Engineer: The target is the bacterial protein YjcQ: MLKIYDKAQWHIDGGEDKISVVDKLKIILYFLLDRGLLSSEGKEIVDLGIDSSISIHEKMLTQEGQKFMDEYYDKVIGKSKKEIIAALEKDFDDFRL

The starting design is an 86-residue minibinder: SIVEEYYKAAKSGDSDEVIEKLEALYNFLERALNQARANRGAGGGNYRYRRRRRRREEDAEIDEIEYELTILKKLIEKLKEKKAKQ

Here is the predicted structure of the unmutated complex.
Amino acid sequence: MLKIYDKAQWHIDGGEDKISVVDKLKIILYFLLDRGLLSSEGKEIVDLGIDSSISIHEKMLTQEGQKFMDEYYDKVIGKSKKEIIAALEKDFDDFRL
Amino acid sequence: SIVEEYYKAAKSGDSDEVIEKLEALYNFLERALNQARANRGAGGGNYRYRRRRRRREEDAEIDEIEYELTILKKLIEKLKEKKAKQ
Repeated sequence: MLKIYDKAQWHIDGGEDKISVVDKLKIILYFLLDRGLLSSEGKEIVDLGIDSSISIHEKMLTQEGQKFMDEYYDKVIGKSKKEIIAALEKDFDDFRL
Repeated sequence: SIVEEYYKAAKSGDSDEVIEKLEALYNFLERALNQARANRGAGGGNYRYRRRRRRREEDAEIDEIEYELTILKKLIEKLKEKKAKQ
């Protein structure tokens, strides 16, 4: 069974604001892209556009990206939009040690 | 990867033939999704509201097909837009 780290629709179904959810997931996906953690499939999906239909599937990640997300994702998604970039930067620095 | 496979197909024929094949694949996956939803029954709804809840194998199958359909729909729309600009 393939792992899905998150789906925008899960948060929306739980009552969270659609725009806020999508913005957070954009931040996370663009961070992964910028750090080389997206697979070829992940890069292409981001290029096709990020909207409320987005999921973060293990196929979208390199093996290194999967390890990063396995360890840090639950912590990161709980952060506010304002805090999330700094949290990602710190966690990636810690991950690379 | 599913997206790379679709782009390879897009390079192999004229744009009409590629779009037609991708639409046929979309329709096939849509039927598969309908079947998977029927096989799951009523029990999957609560898991969809709660991140990190237990996932049934039937829910995983549905999630995988939905992922593929979403990508495929976006790819077909992009290819149709490209064709319309030619």

How does it sit?

Analyst: Every structure and outcome here is computed, with no experimental confirmation. The binder's first helix lies against the target's Glu41 and Glu44. Its third helix runs past the target's Lys7, His57, Ile45 and Leu48, while an arginine-rich binder loop reaches the target's Trp10 and Asp74.

Engineer: Could glutamate in place of Arg55 cost the binder some grip?

Analyst: Yes, the predicted grip loosens. This loop arginine only grazes the target's Met1, Leu2 and Ile4, so its contacts hardly explain why the candidate has no reliable placement.

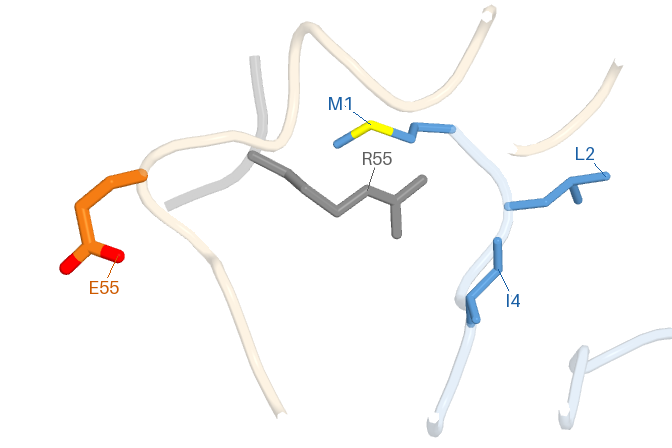
Glutamate in place of Arg55, overlaid on the earlier pose near Met1, Leu2 and Ile4, with the old side chain gray, the new orange and target residues blue. In every panel, a dashed line is a polar contact in that particular model; the description keeps to bonds found in a majority of the models.

Engineer: What would you expect from tyrosine in place of Lys74?

Analyst: Probably much weaker binding, with no dependable pose. The lysine lies against the target's Leu48, hydrogen-bonds to Ser53 and the Gly49 backbone, and pairs with Asp51. A rigid, uncharged ring presumably cannot do all that.

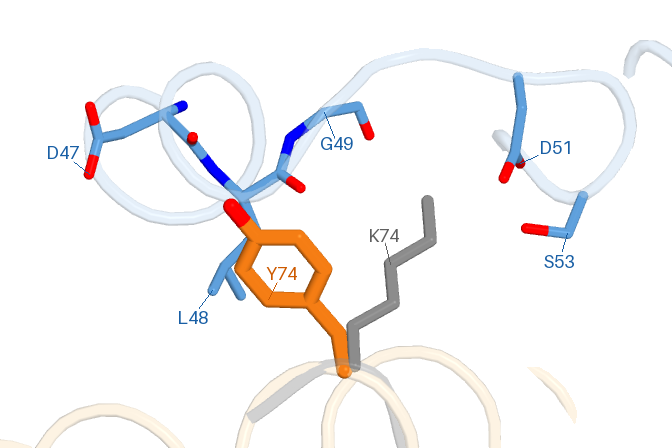
Tyrosine in place of Lys74, overlaid on the earlier pose near the target's Leu48, Gly49, Asp51 and Ser53.

Engineer: Valine in place of Arg55 and tryptophan in place of Asp63: up, down or flat?

Analyst: Predicted binding goes far down, and the docking becomes uncertain. Tryptophan cannot keep Asp63's salt bridge to the target's Lys7, though either change could be responsible.

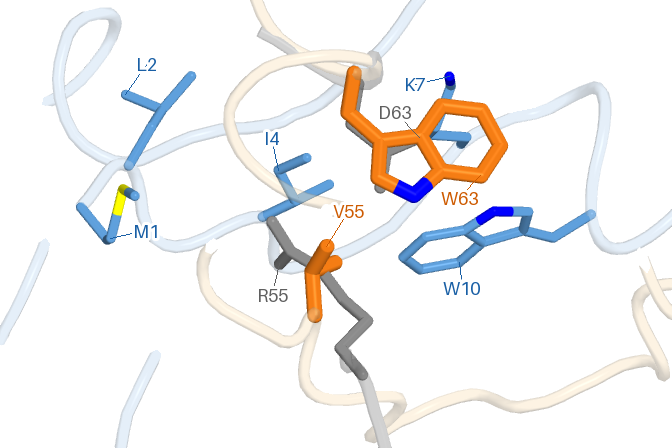
Tryptophan in place of Asp63 and valine in place of Arg55, with the target's Leu2, Ile4 and Lys7.

Engineer: Histidine in place of Arg51: stronger or weaker?

Analyst: Weaker, as modelled, with no settled pose. The arginine rests on the target's Asp6 and Trp10 and pairs with its Asp74. Histidine, shorter and mostly neutral, likely lacks the reach and charge.

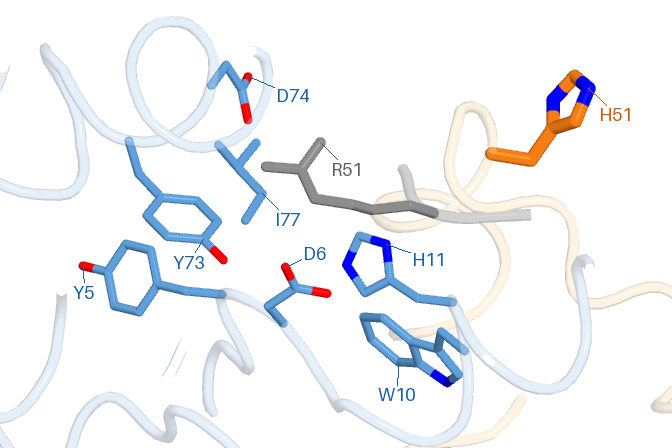
Histidine in place of Arg51, overlaid on the earlier pose near the target's Asp6, Trp10 and Asp74.

Engineer: Take tryptophan in place of both Tyr49 and Asp63, glutamine in place of Arg52, and alanine in place of Leu75. Does affinity fall?

Analyst: Yes, predicted affinity falls sharply, leaving no trustworthy pose. The charges that paired with the target's Asp74 and Lys7 both go, which may matter more, since Tyr49 and Leu75 make little or no contact.

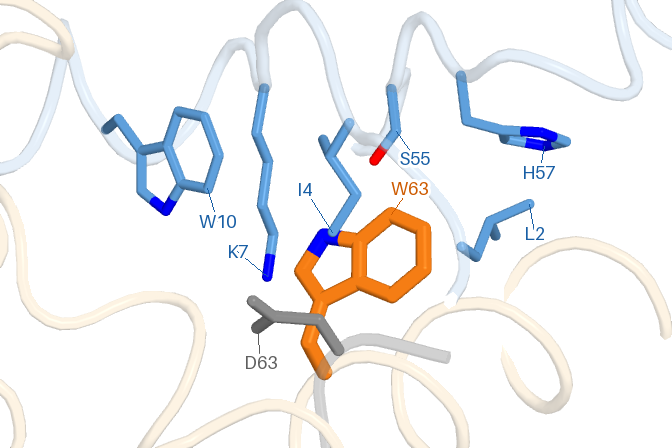
Tryptophan in place of Asp63, near the target's Ile4, Lys7 and Trp10.

Engineer: Is the candidate stronger or weaker with threonine in place of Ser1, phenylalanine in place of Tyr47, lysine in place of Glu64 and leucine in place of Ile71?

Analyst: Much weaker in prediction, with no clear placement. Glu64 bonds to the target's His57 and pairs with its Lys59, which could repel a lysine. The other changes are milder, but none is isolated. The starting design remains the current lead.

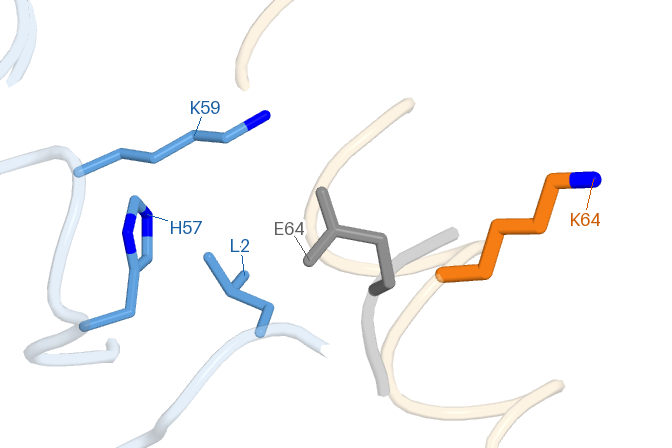
Lysine in place of Glu64, near the target's Leu2, His57 and Lys59.

Engineer: Could isoleucine in place of Tyr7 loosen the grip?

Analyst: No, the predicted grip tightens greatly, making this the current lead. Both side chains rest on the target's Glu44, but the binder's Lys11 now forms a salt bridge with it. The compact isoleucine may let the first helix settle better.

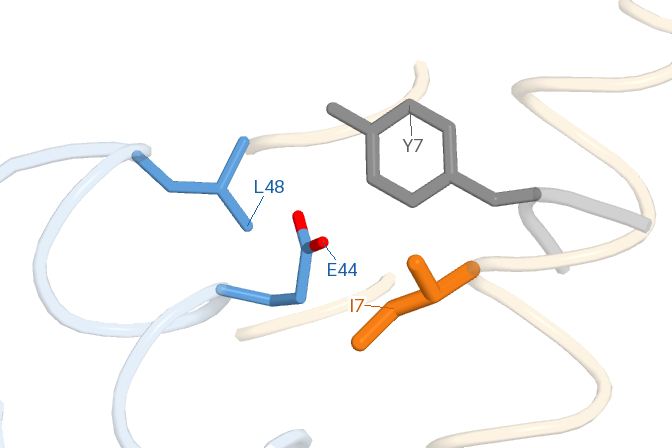
Isoleucine in place of Tyr7, near the target's Glu44 and Leu48.

Engineer: What should asparagine in place of Asp63 do?

Analyst: Probably weaken binding. It still touches the target's Ile4 but loses the salt bridge to Lys7. The pose shifts, and the binder's Lys78 parts from the target's Asp47. The charge seems to help hold this helix in position.

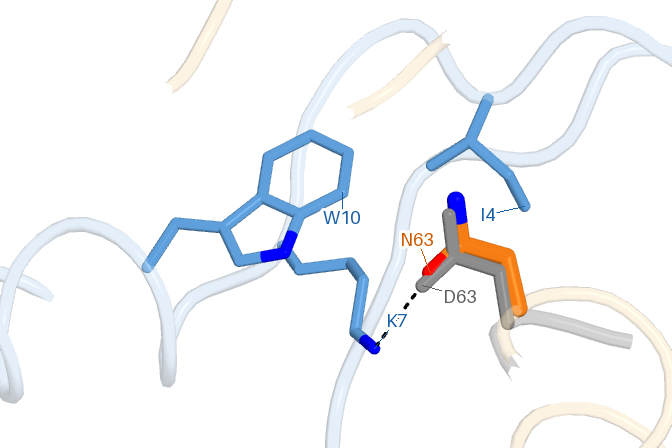
Asparagine in place of Asp63, near the target's Ile4, Lys7 and Trp10.

Engineer: Up, down or flat for arginine in place of Glu4 with tyrosine in place of Arg54?

Analyst: Down, by prediction. Arginine removes a like-charge pairing with the target's Glu41 and lies against it, while position 54 has no lasting contact either way. The binder's Ala60 leaves the target's Met1, but the contacts offer no clear explanation.

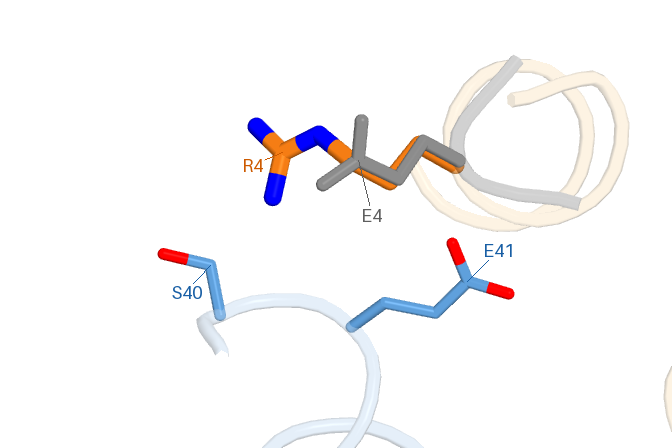
Arginine in place of Glu4, near the target's Ser40 and Glu41.

Engineer: Stronger or weaker with methionine in place of Ile7?

Analyst: Predicted weaker. Methionine also meets the target's Glu44, and the binder's Glu64 even regains its salt bridge to the target's Lys59. Contacts don't account for the drop; isoleucine's stiffer, branched shape may fit better.

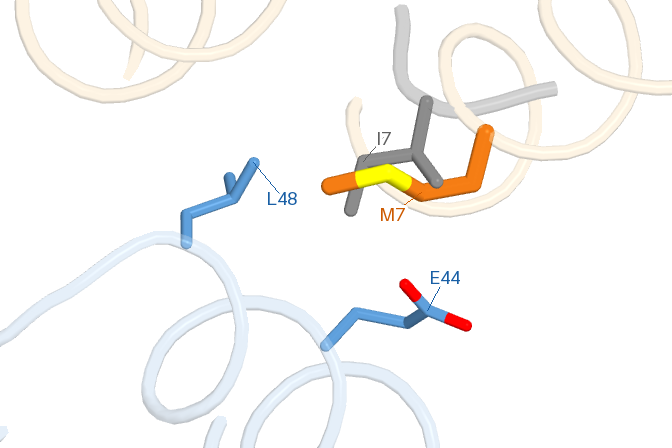
Methionine in place of Ile7, near the target's Glu44 and Leu48.

Engineer: Does leucine in place of Thr70 reduce affinity?

Analyst: Yes, computed affinity drops steeply and no convincing pose emerges. Threonine sits against Ser53 in a polar target loop, which may not accept a larger, greasy side chain.

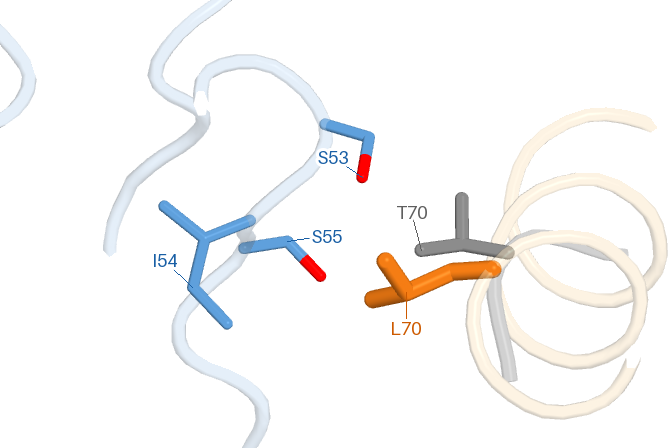
Leucine in place of Thr70, near the target's Ser53, Ile54 and Ser55.

Engineer: With tyrosine in place of Arg54 and histidine in place of Glu64, is it stronger or weaker than the current lead?

Analyst: Weaker, as predicted. Histidine keeps the hydrogen bond to the target's His57 and adds contact with Leu2, while the tyrosine again finds no partner. Lost acidity at 64 or the loop change could be the cause.

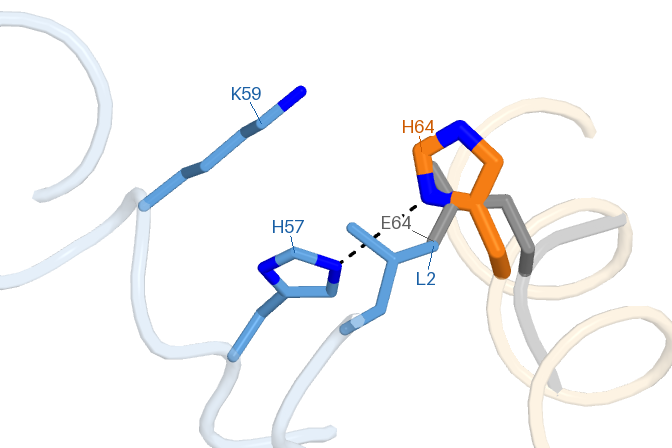
Histidine in place of Glu64, near the target's Leu2, His57 and Lys59.

Engineer: Could aspartate in place of Ile2, phenylalanine in place of both Tyr47 and Tyr67, and tyrosine in place of Leu75 cost some grip?

Analyst: Yes, the modelled grip loosens greatly, in a different pose. Without its hydroxyl, position 67 cannot hydrogen-bond to the target's Glu41, and it leaves Ile45 and Met60. Position 47 loses the target's Trp10 and His11, and 75 loses Leu48, so no single cause is established.

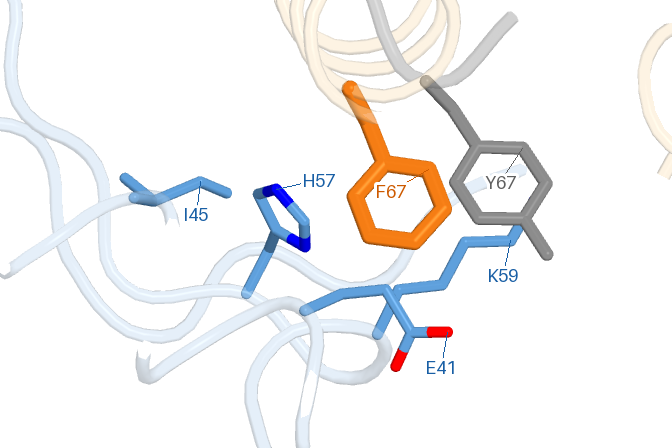
Phenylalanine in place of Tyr67, with the old binder overlaid on the new pose, near the target's Glu41, Ile45, His57 and Lys59.

Engineer: What do you expect from methionine in place of Glu4 and arginine in place of Lys78?

Analyst: Probably stronger binding, and this becomes the current lead. Methionine replaces an acid near the target's Glu41 with packing on Glu41 and Glu44. Arginine keeps the salt bridge to the target's Asp47, adding a hydrogen bond to its backbone and contact with Leu48. Either could help.

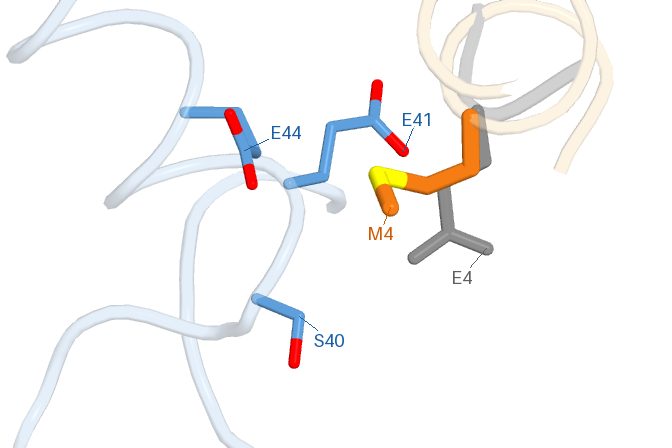
Methionine in place of Glu4, near the target's Ser40, Glu41 and Glu44.

Engineer: Up, down or flat for aspartate in place of both Ala60 and Thr70, valine in place of Ile71 and arginine in place of Lys73?

Analyst: Up, in the prediction, and all four carry forward. Arg73 gains a salt bridge to the target's Asp51, perhaps offsetting the like charge Asp70 brings nearby. Asp70 still touches the target's Ser53 and Val71 its Ile45, while position 60 loses its Met1. The gain belongs to the set.

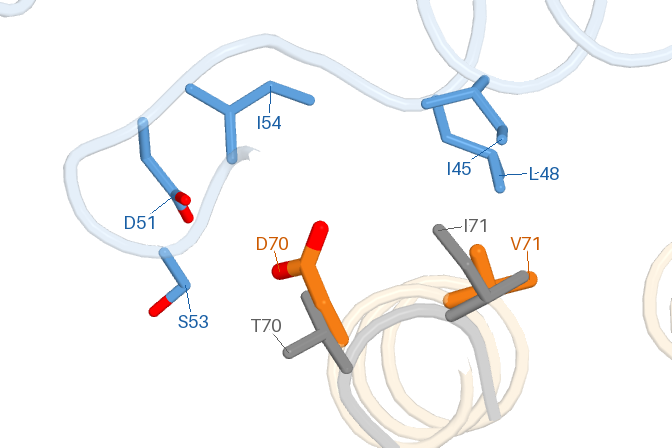
Aspartate in place of Thr70 and valine in place of Ile71, near the target's Ile45, Asp51 and Ser53.

Engineer: Leucine in place of Arg56: stronger or weaker?

Analyst: Neither; predicted binding is about equal. Neither side chain holds a contact with the target, and the current lead stays.

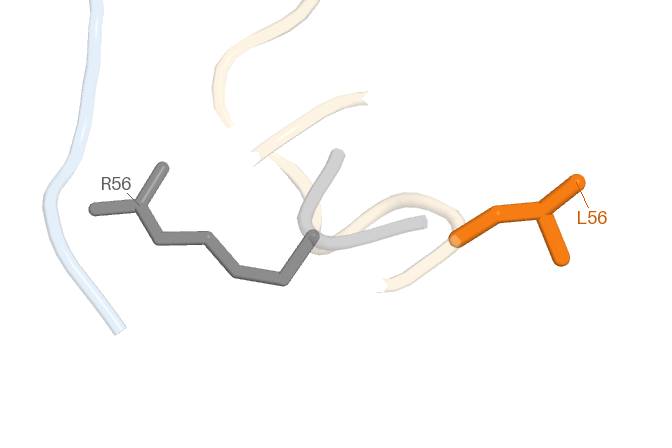
Leucine in place of Arg56, with the old binder overlaid on the new pose and no target residue close enough to draw.

Engineer: Does affinity fall with threonine in place of Arg48, glutamate in place of Arg54, leucine in place of Arg56 and asparagine in place of Asp63?

Analyst: No, predicted affinity holds about steady, so the current lead stays. Salt bridges to the target's Asp13 and Lys7 go, but Asn63 hydrogen-bonds to that lysine. Leu56 meets the target's Trp10, and the binder's Tyr49 bonds to the target's Asp6 and His11, possibly compensating.

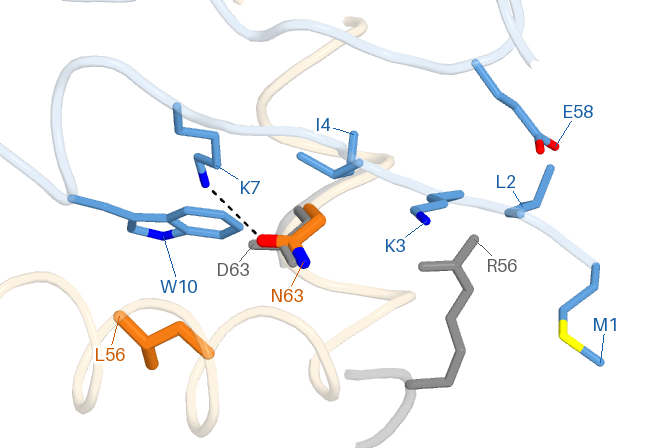
Asparagine in place of Asp63 and leucine in place of Arg56, near the target's Ile4, Lys7 and Trp10.

Engineer: Which design is best overall?

Analyst: The one carrying Met4, Ile7, Asp60, Asp70, Val71, Arg73 and Arg78, with a confidently modelled interface and far stronger predicted binding than the start: SIVMEYIKAAKSGDSDEVIEKLEALYNFLERALNQARANRGAGGGNYRYRRRRRRREEDDEIDEIEYELDVLRKLIERLKEKKAKQ

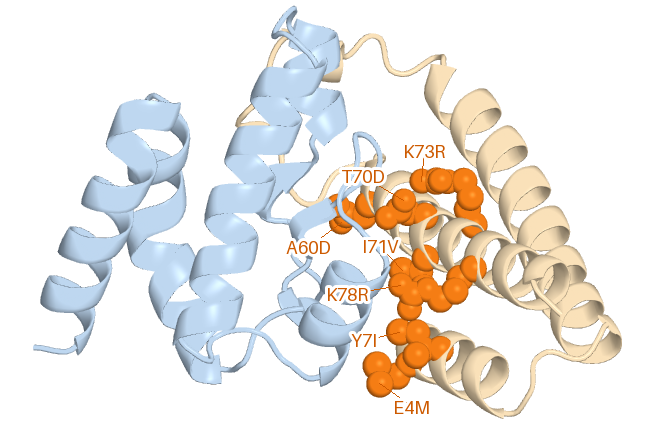
The final complex, target pale blue and binder pale orange, with side chains that differ from the start as orange spheres.

Engineer: What does this target want from a binder?

Analyst: The predictions favor nonpolar packing against its Glu41 and Glu44, most clearly from isoleucine at binder position 7, alongside Met4 and a salt bridge from Lys11. On the third helix, they favor positive side chains at 73, 74 and 78 facing the target's Asp51 and Asp47, and acids at 63 and 66 facing its Lys7. Between these, the binder's Glu64 bonds to the target's His57, Tyr67 to its Glu41, and Val71 and Leu75 cover its Ile45 and Leu48.

They favor keeping position 70 small and polar, and retaining loop arginines at 51 and 55. They disfavor tyrosine or methionine at 7, leucine at 70, tyrosine at 74, and removing the charge at 63 without compensating contacts.